# Replacing residues in a nanobody against CspA

The target is the cold shock-like protein CspA from Pseudomonadota.

Target sequence: MPTGTVKWFNDAKGFGFIQPDGGGPDAFAHFSAIEGEGFKSLKEGARVSFELNNGAKGLMATHILAERSAALPAQAAQDSPGPVT

Starting nanobody, numbered sequentially along the chain: QVQLVESGGGSVQAGGSLRLSCAASGNIFSIYAMGWFRQAPGKEREGVAALRTSDGATYYADSVKGRFTVSLDNAKNTVYLQMNSLKPEDTALYYCAASRVKAEGGYLFEEVYDYWGQGTQVTVSA

All structures and effects here come from comparing computed predictions, and none has been measured.

## Mutant 1: Ala103Asp

Q: Is Ala103Asp predicted to harm or help the complex?

A: Neither; it is roughly neutral. Ala103, in the binder's CDR3 loop, rests against the target's Phe17. Aspartate gives up that contact and only grazes the target's Lys7 and Asp26, whose opposite charges may offset each other's effect on it. The parent sequence, meaning the best design so far, stays as it is.

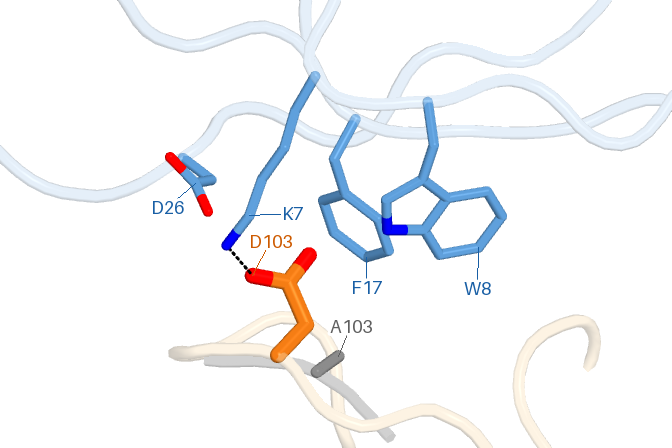
Ala103Asp, with the old side chain in gray, the new one in orange and the target's Lys7, Trp8, Phe17 and Asp26 in blue. Throughout, dashed lines are the polar contacts of just the one model drawn; the discussion ignores those that don't recur across predictions.

## Mutant 2: Gly105Glu and Phe109Leu

Q: Would I regret ordering Gly105Glu with Phe109Leu?

A: Probably; predicted binding gets far worse. In CDR3, Gly105 only brushes the target's Phe17, while Phe109 nestles against the target's Phe28, Lys57, Gly58 and Met60. The mutant cannot be placed reliably on CspA. Losing the well-packed ring is a plausible cause, but this pair cannot separate the two effects.

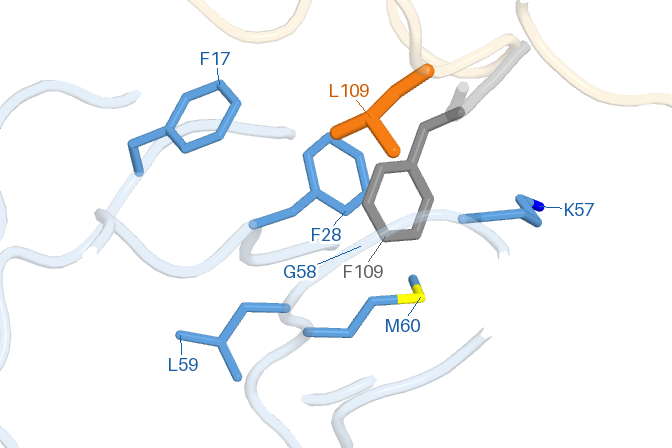
Phe109Leu beside the target's Phe17, Phe28 and Lys57 through Met60.

## Mutant 3: Gly105Ser

Q: Will Gly105Ser let the binder engage the target more strongly?

A: Yes, more strongly, according to the prediction. Where glycine hardly reaches the target's Phe17, serine makes a hydrogen bond to the backbone of the target's Asp26. A small polar residue seems to suit this spot, adding a bond with little bulk. Ser105 joins the parent sequence.

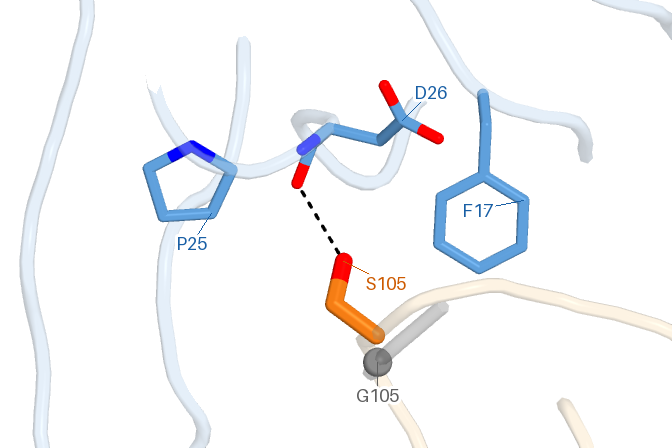
Gly105Ser with the target's Phe17, Pro25 and Asp26.

## Mutant 4: Phe109Leu and Asp114Ala

Q: Are Phe109Leu and Asp114Ala together harmful or helpful to the complex?

A: Very harmful, the prediction says. The pair removes both the ring lying against the target's Phe28 and Met60 and the salt bridge from CDR3's Asp114 to the target's Lys13. No dependable binding arrangement emerges, and either loss could contribute.

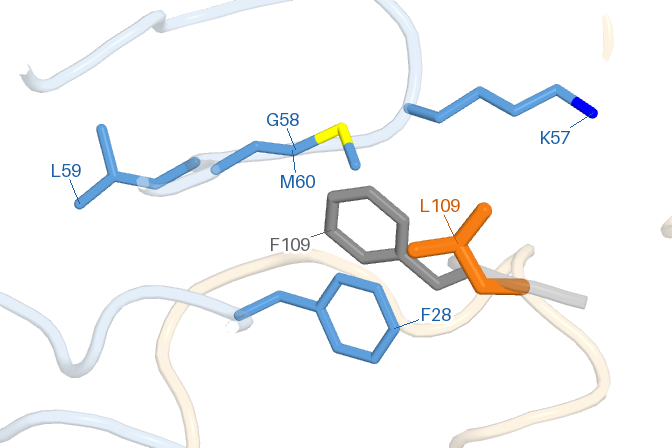
Phe109Leu among the target's Phe28 and Lys57 through Met60.

## Mutant 5: Glu111Trp

Q: Is Glu111Trp something I'd regret ordering, binding-wise?

A: Probably; modelled binding falls sharply. Glu111 in CDR3 lies against the target's Phe28, and with tryptophan there the binder's position becomes uncertain. An aromatic neighbor might seem to invite another ring, but the rigid indole may be too big for a space that takes a flexible glutamate.

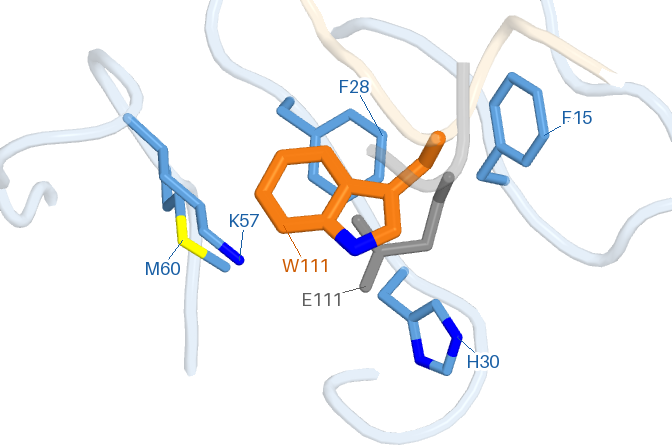
Glu111Trp near the target's Phe15, Phe28, His30, Lys57 and Met60.

## Mutant 6: Val112Trp

Q: Will Val112Trp give the binder a stronger hold on CspA?

A: No, a much weaker one is predicted. Val112 in CDR3 sits against the target's Phe15 and Phe28, whereas tryptophan finds no consistent partner. The binder shifts, and its Ala103 leaves the target's Phe17. This suggests that a compact hydrophobic group fits these rings and a large one pushes the loop away.

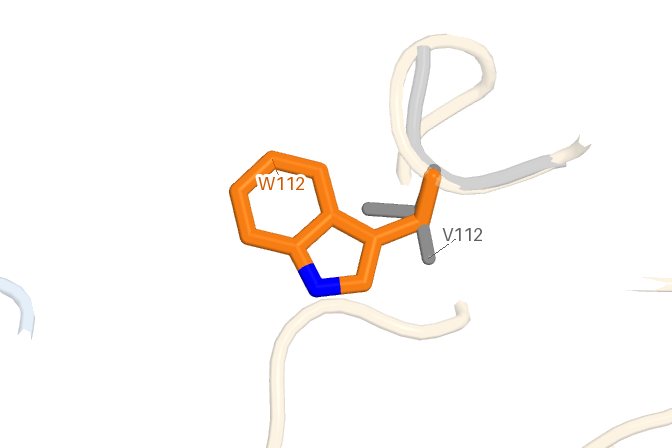
Val112Trp, with the old binder laid onto the new pose and no target residue close enough to draw.

## Mutant 7: Leu108Pro

Q: Does Leu108Pro hurt or help the modelled complex?

A: It hurts badly. Both leucine and proline at this CDR3 position touch the target's Lys57, but the binder settles differently with proline. Since the contact survives, the cause may lie in the backbone: proline restricts its angles and removes an amide hydrogen, which could reshape the loop.

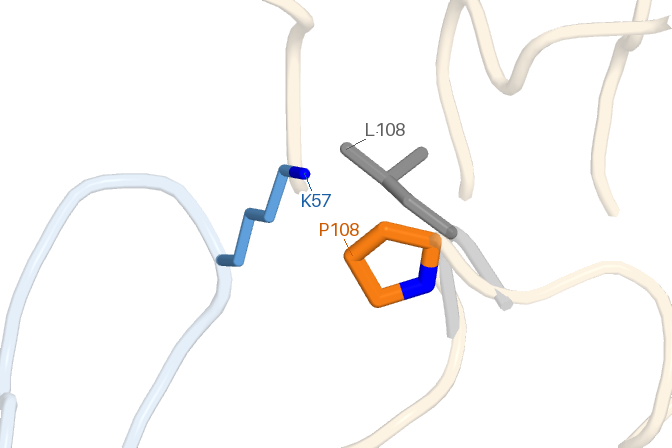
Leu108Pro beside the target's Lys57, with the old binder laid onto the new pose.

## Mutant 8: Ser105Arg and Phe109Leu

Q: Would I be sorry to have ordered Ser105Arg with Phe109Leu?

A: Probably; expected binding is far poorer. A long, charged side chain replaces the serine bonded to the target's Asp26 backbone, and leucine replaces the ring beside the target's Phe28. The prediction offers no trustworthy placement, so neither replacement can be singled out.

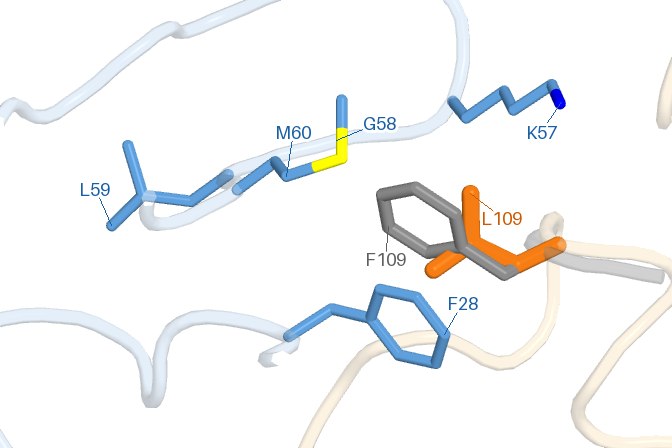
Phe109Leu, with the mutant laid onto the earlier design's pose, beside the target's Phe28 and Lys57 through Met60.

## Mutant 9: Glu104Leu and Ser105Gly

Q: Will Glu104Leu and Ser105Gly make the binder engage more strongly?

A: No, far less strongly in the prediction. Glu104 in CDR3 only skims the target's Lys7 and Asp26, while leucine leans on Asp26 and bonds to it through the binder's backbone. Returning to Gly105, however, removes serine's hydrogen bond. That loss and a greasy group beside an acid may both matter, though the contacts do not fully explain so large a drop.

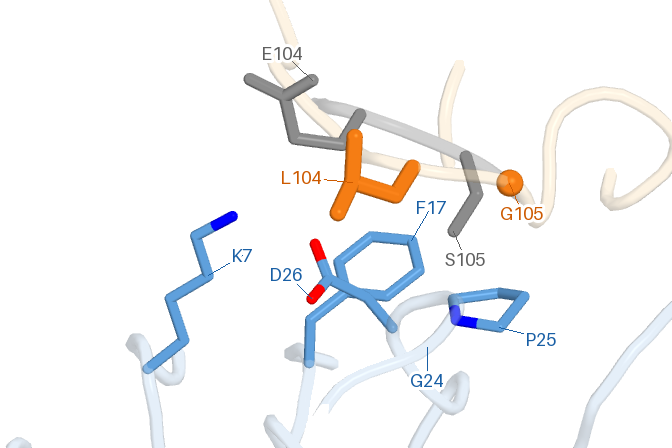
Glu104Leu and Ser105Gly with the target's Lys7, Phe17 and Gly24 through Asp26.

## Mutant 10: Phe109Tyr and Asp114Trp

Q: Is Phe109Tyr with Asp114Trp harmful or helpful?

A: Severely harmful to the computed complex, which has no well-defined arrangement. Tyrosine keeps the ring but brings a hydroxyl to the site by the target's Phe28 and Met60. Tryptophan removes the charge that pairs with the target's Lys13. Whether tyrosine alone would be tolerated remains open.

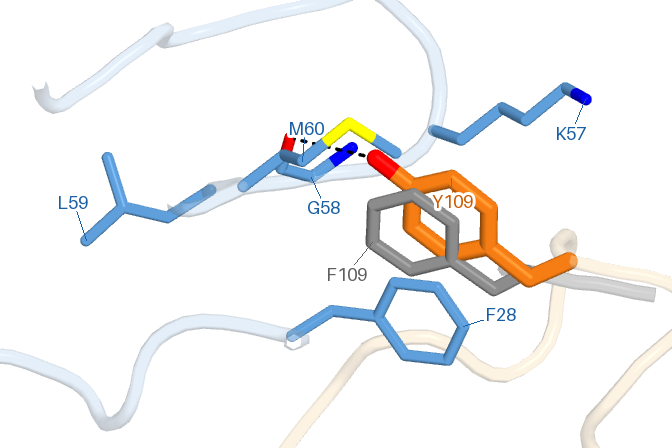
Phe109Tyr beside the target's Phe28 and Lys57 through Met60.

## Mutant 11: Glu104Arg and Ser105Tyr

Q: Is Glu104Arg with Ser105Tyr an order I'd regret?

A: Probably; predicted binding gets worse. Arginine puts a positive charge near the target's Lys7, where repulsion is likely. Tyrosine trades the hydrogen bond to the target's Asp26 for contact with neighboring Pro25, and the binder's Ala103 comes off the target's Phe17. Any of these could contribute.

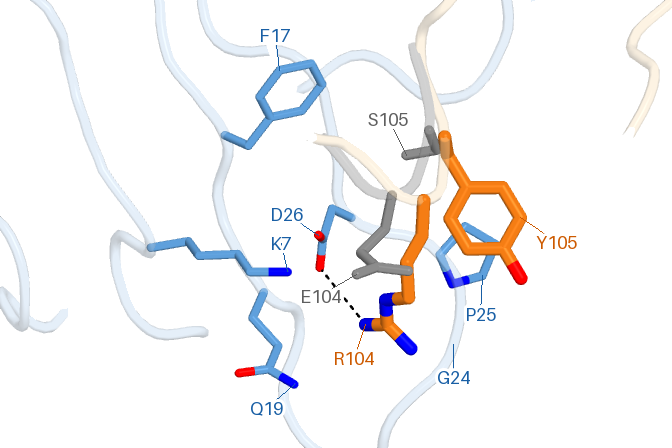
Glu104Arg and Ser105Tyr near the target's Lys7, Phe17, Pro25 and Asp26.

## Mutant 12: Asp114Gln

Q: Will Asp114Gln tighten the binder's grip?

A: No, the predicted grip is weaker. The salt bridge to the target's Lys13 gives way to a glancing contact. Glutamine is polar but neutral, so this single replacement suggests that the negative charge itself is valuable.

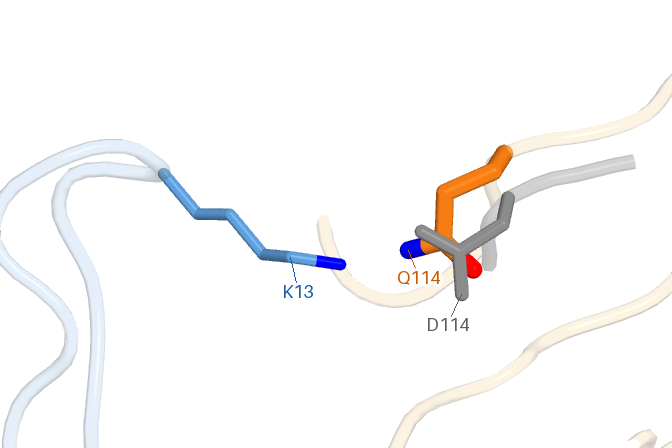
Asp114Gln and the target's Lys13.

## Mutant 13: Gly106Tyr and Phe109Leu

Q: Do Gly106Tyr and Phe109Leu harm or help the complex?

A: They are predicted to harm it greatly. Gly106 in CDR3 lies at the edge of the target's Phe17, and Phe109 covers the patch around the target's Phe28. The mutant has no convincing docked position, so adding a ring at 106 does not appear to make up for removing one at 109.

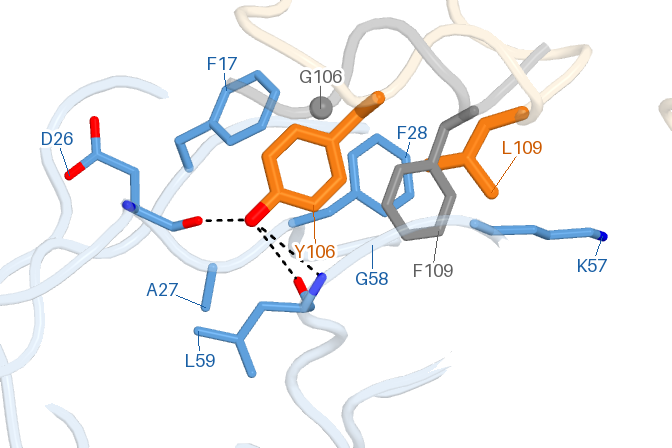
Gly106Tyr and Phe109Leu with the target's Phe17, Asp26 through Phe28 and Lys57 through Leu59.

## Mutant 14: Phe109Met

Q: Would I regret ordering Phe109Met?

A: Probably; computed binding is much worse. The contacts with the target's Phe28, Lys57, Gly58 and Met60 give way to an uncertain placement of the whole binder. Methionine is hydrophobic and fairly large, so greasiness alone seems insufficient. The site probably favors a flat, rigid ring.

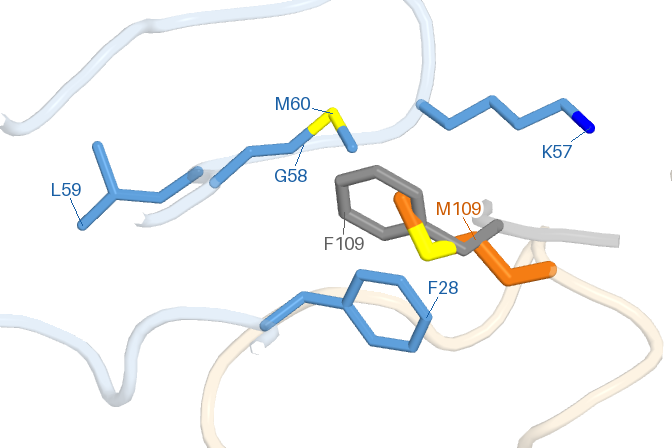
Phe109Met among the target's Phe28 and Lys57 through Met60.

## Mutant 15: Glu104Pro

Q: Will Glu104Pro let the nanobody engage CspA more strongly?

A: No, it is expected to engage less strongly. Proline presses against the target's Phe17 and Asp26, where glutamate has only faint contact with Lys7 and Asp26. The added packing does not explain the decline, which may reflect a constrained backbone or the lost charge.

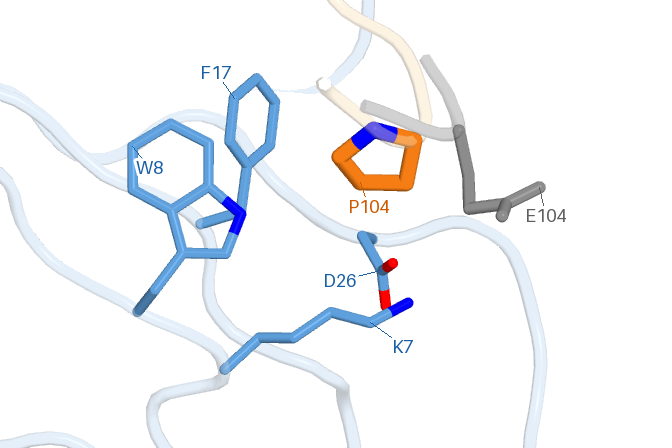
Glu104Pro near the target's Lys7, Trp8, Phe17 and Asp26.

## Mutant 16: Phe109Leu

Q: Is Phe109Leu on its own harmful or helpful?

A: Very harmful to predicted binding. Without the ring against the target's Phe28, Lys57, Gly58 and Met60, the binder again lacks a reliable position. Leucine, like methionine, apparently cannot stand in for an aromatic face. This could account for the earlier pairs containing Phe109Leu, so they say little about the accompanying replacements.

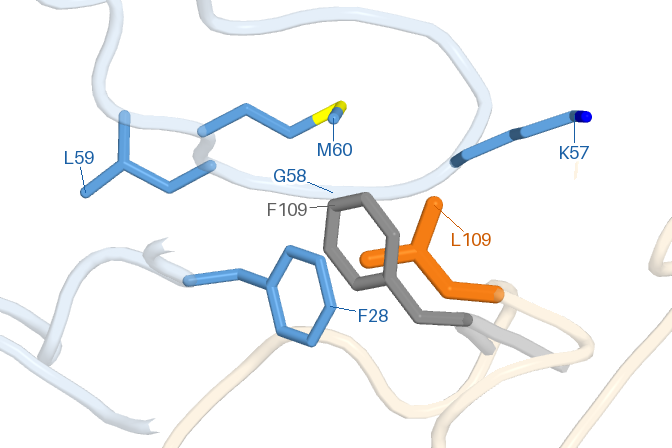
Phe109Leu with the target's Phe28 and Lys57 through Met60.

## Mutant 17: Val101Thr

Q: Is Val101Thr something I'd regret, binding-wise?

A: Not really; predicted binding is about the same. Val101 in CDR3 rests on the target's Trp8. The similarly shaped threonine keeps that contact, touches the target's Phe15 and hydrogen-bonds to its Lys13. The cost of taking a hydroxyl out of water may cancel the gain. The parent sequence still carries only Gly105Ser.

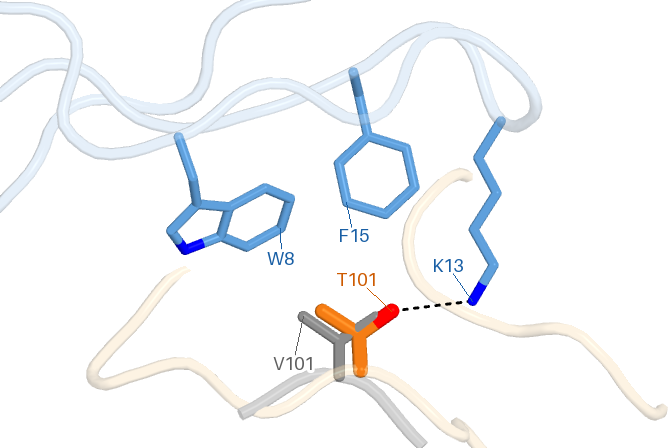
Val101Thr beside the target's Trp8, Lys13 and Phe15.

## Mutant 18: Ala103Asp

Q: With Ser105 in place, will Ala103Asp let the binder engage more strongly?

A: Yes, stronger binding is predicted. Position 103 exchanges its contact with the target's Phe17 for a hydrogen bond from its own backbone to the target's Lys7. The binder's Glu104 now hydrogen-bonds to the target's Trp8 and lies against Phe17 and Asp26, although the binder's Ser105 loses its bond to Asp26.

The same replacement is neutral alongside Gly105, so its value depends on its neighbor, perhaps because serine changes how the loop can settle. Asp103 joins the parent sequence.

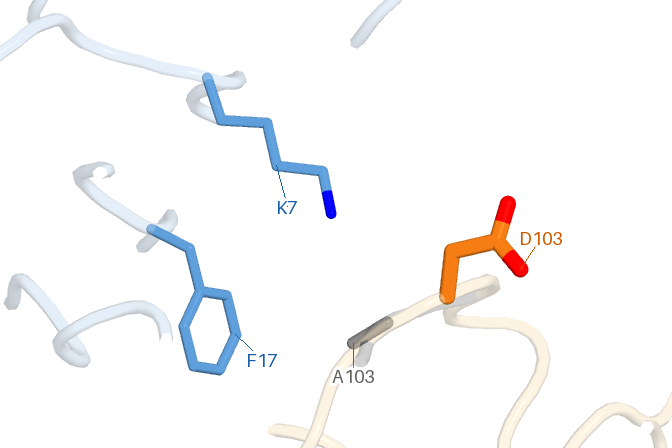
Ala103Asp with the target's Lys7 and Phe17.

## Mutant 19: Glu104Ser and Gly106Ile

Q: Are Glu104Ser and Gly106Ile harmful or helpful to the complex?

A: Helpful, in the prediction. In the current parent sequence, Glu104 forms a salt bridge with the target's Lys7, bonds to Trp8 and touches Phe17, but also lies against the like-charged Asp26. Serine keeps only the Phe17 contact. Ile106 has no lasting target partner, whereas glycine just reaches Phe17.

Elsewhere, the binder's Val112 loses a contact with the target's Phe17, while Tyr59 in CDR2 meets the target's Lys57 and Gly58 and hydrogen-bonds to the Gly58 backbone. Relief of repulsion and a reshaped loop are both plausible reasons, and neither replacement can take the credit alone. Both are kept.

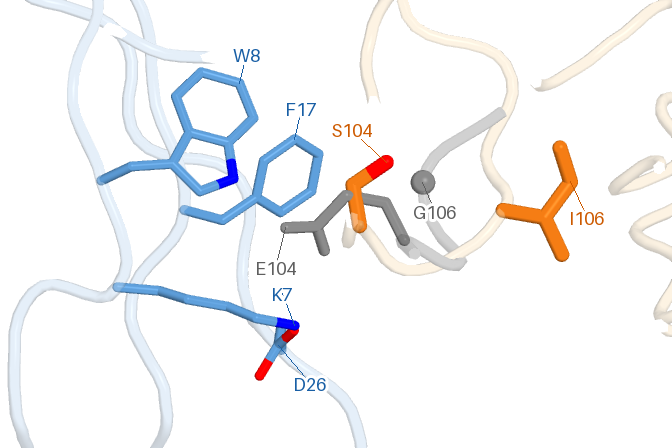
Glu104Ser and Gly106Ile near the target's Lys7, Trp8, Phe17 and Asp26.

## The design with Ala103Asp, Glu104Ser, Gly105Ser and Gly106Ile

Mutant 19 is the best design overall. Its predicted binding is far better than the starting nanobody's, and its interface is modelled with confidence.

Final sequence: QVQLVESGGGSVQAGGSLRLSCAASGNIFSIYAMGWFRQAPGKEREGVAALRTSDGATYYADSVKGRFTVSLDNAKNTVYLQMNSLKPEDTALYYCAASRVKDSSIYLFEEVYDYWGQGTQVTVSA

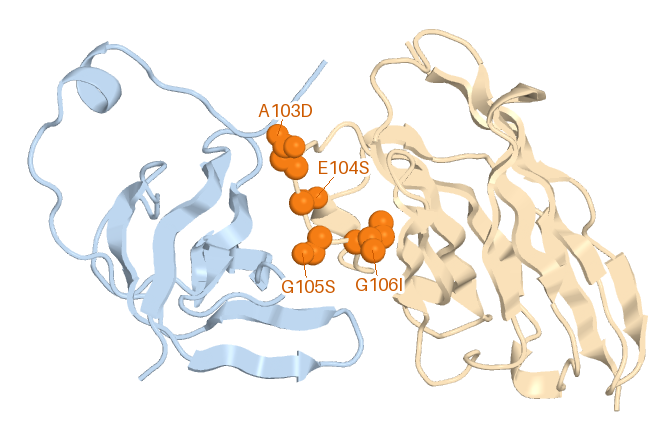
The whole final complex, with the target in pale blue, the binder in pale orange and the side chains that differ from the start as orange spheres.

## What CspA wants from a binder

The predictions favor a CDR3 that covers the target's aromatic strands with closely fitting side chains. The clearest preference is for phenylalanine at binder position 109, against the target's Phe28, Lys57, Gly58 and Met60. Compact Val112 and flexible Glu111 suit the target's Phe15 and Phe28, and either valine or threonine at 101 suits its Trp8. Aspartate at 114 supplies a negative charge for the target's Lys13, while Leu108 lies along its Lys57.

The predicted gains come from binder positions 103 to 106, where aspartate, two serines and isoleucine work in combination. In the final model, the Asp103 backbone bonds to the target's Lys7 and Trp8, Ser104 touches its Phe17, and Ser105 again bonds to its Asp26 backbone. The binder's Tyr107 and Tyr59 add both packing and hydrogen bonds to the target's backbone.

The predictions argue against leucine or methionine at 109, tryptophan at 111 or 112, proline at 104 or 108, and losing the charge at 114. Leucine or arginine at 104 and large residues at 105 are also suspect, though they appear only in pairs. Extra contacts do not guarantee better predicted binding, and a neutral replacement can be worth retrying once its neighbors change.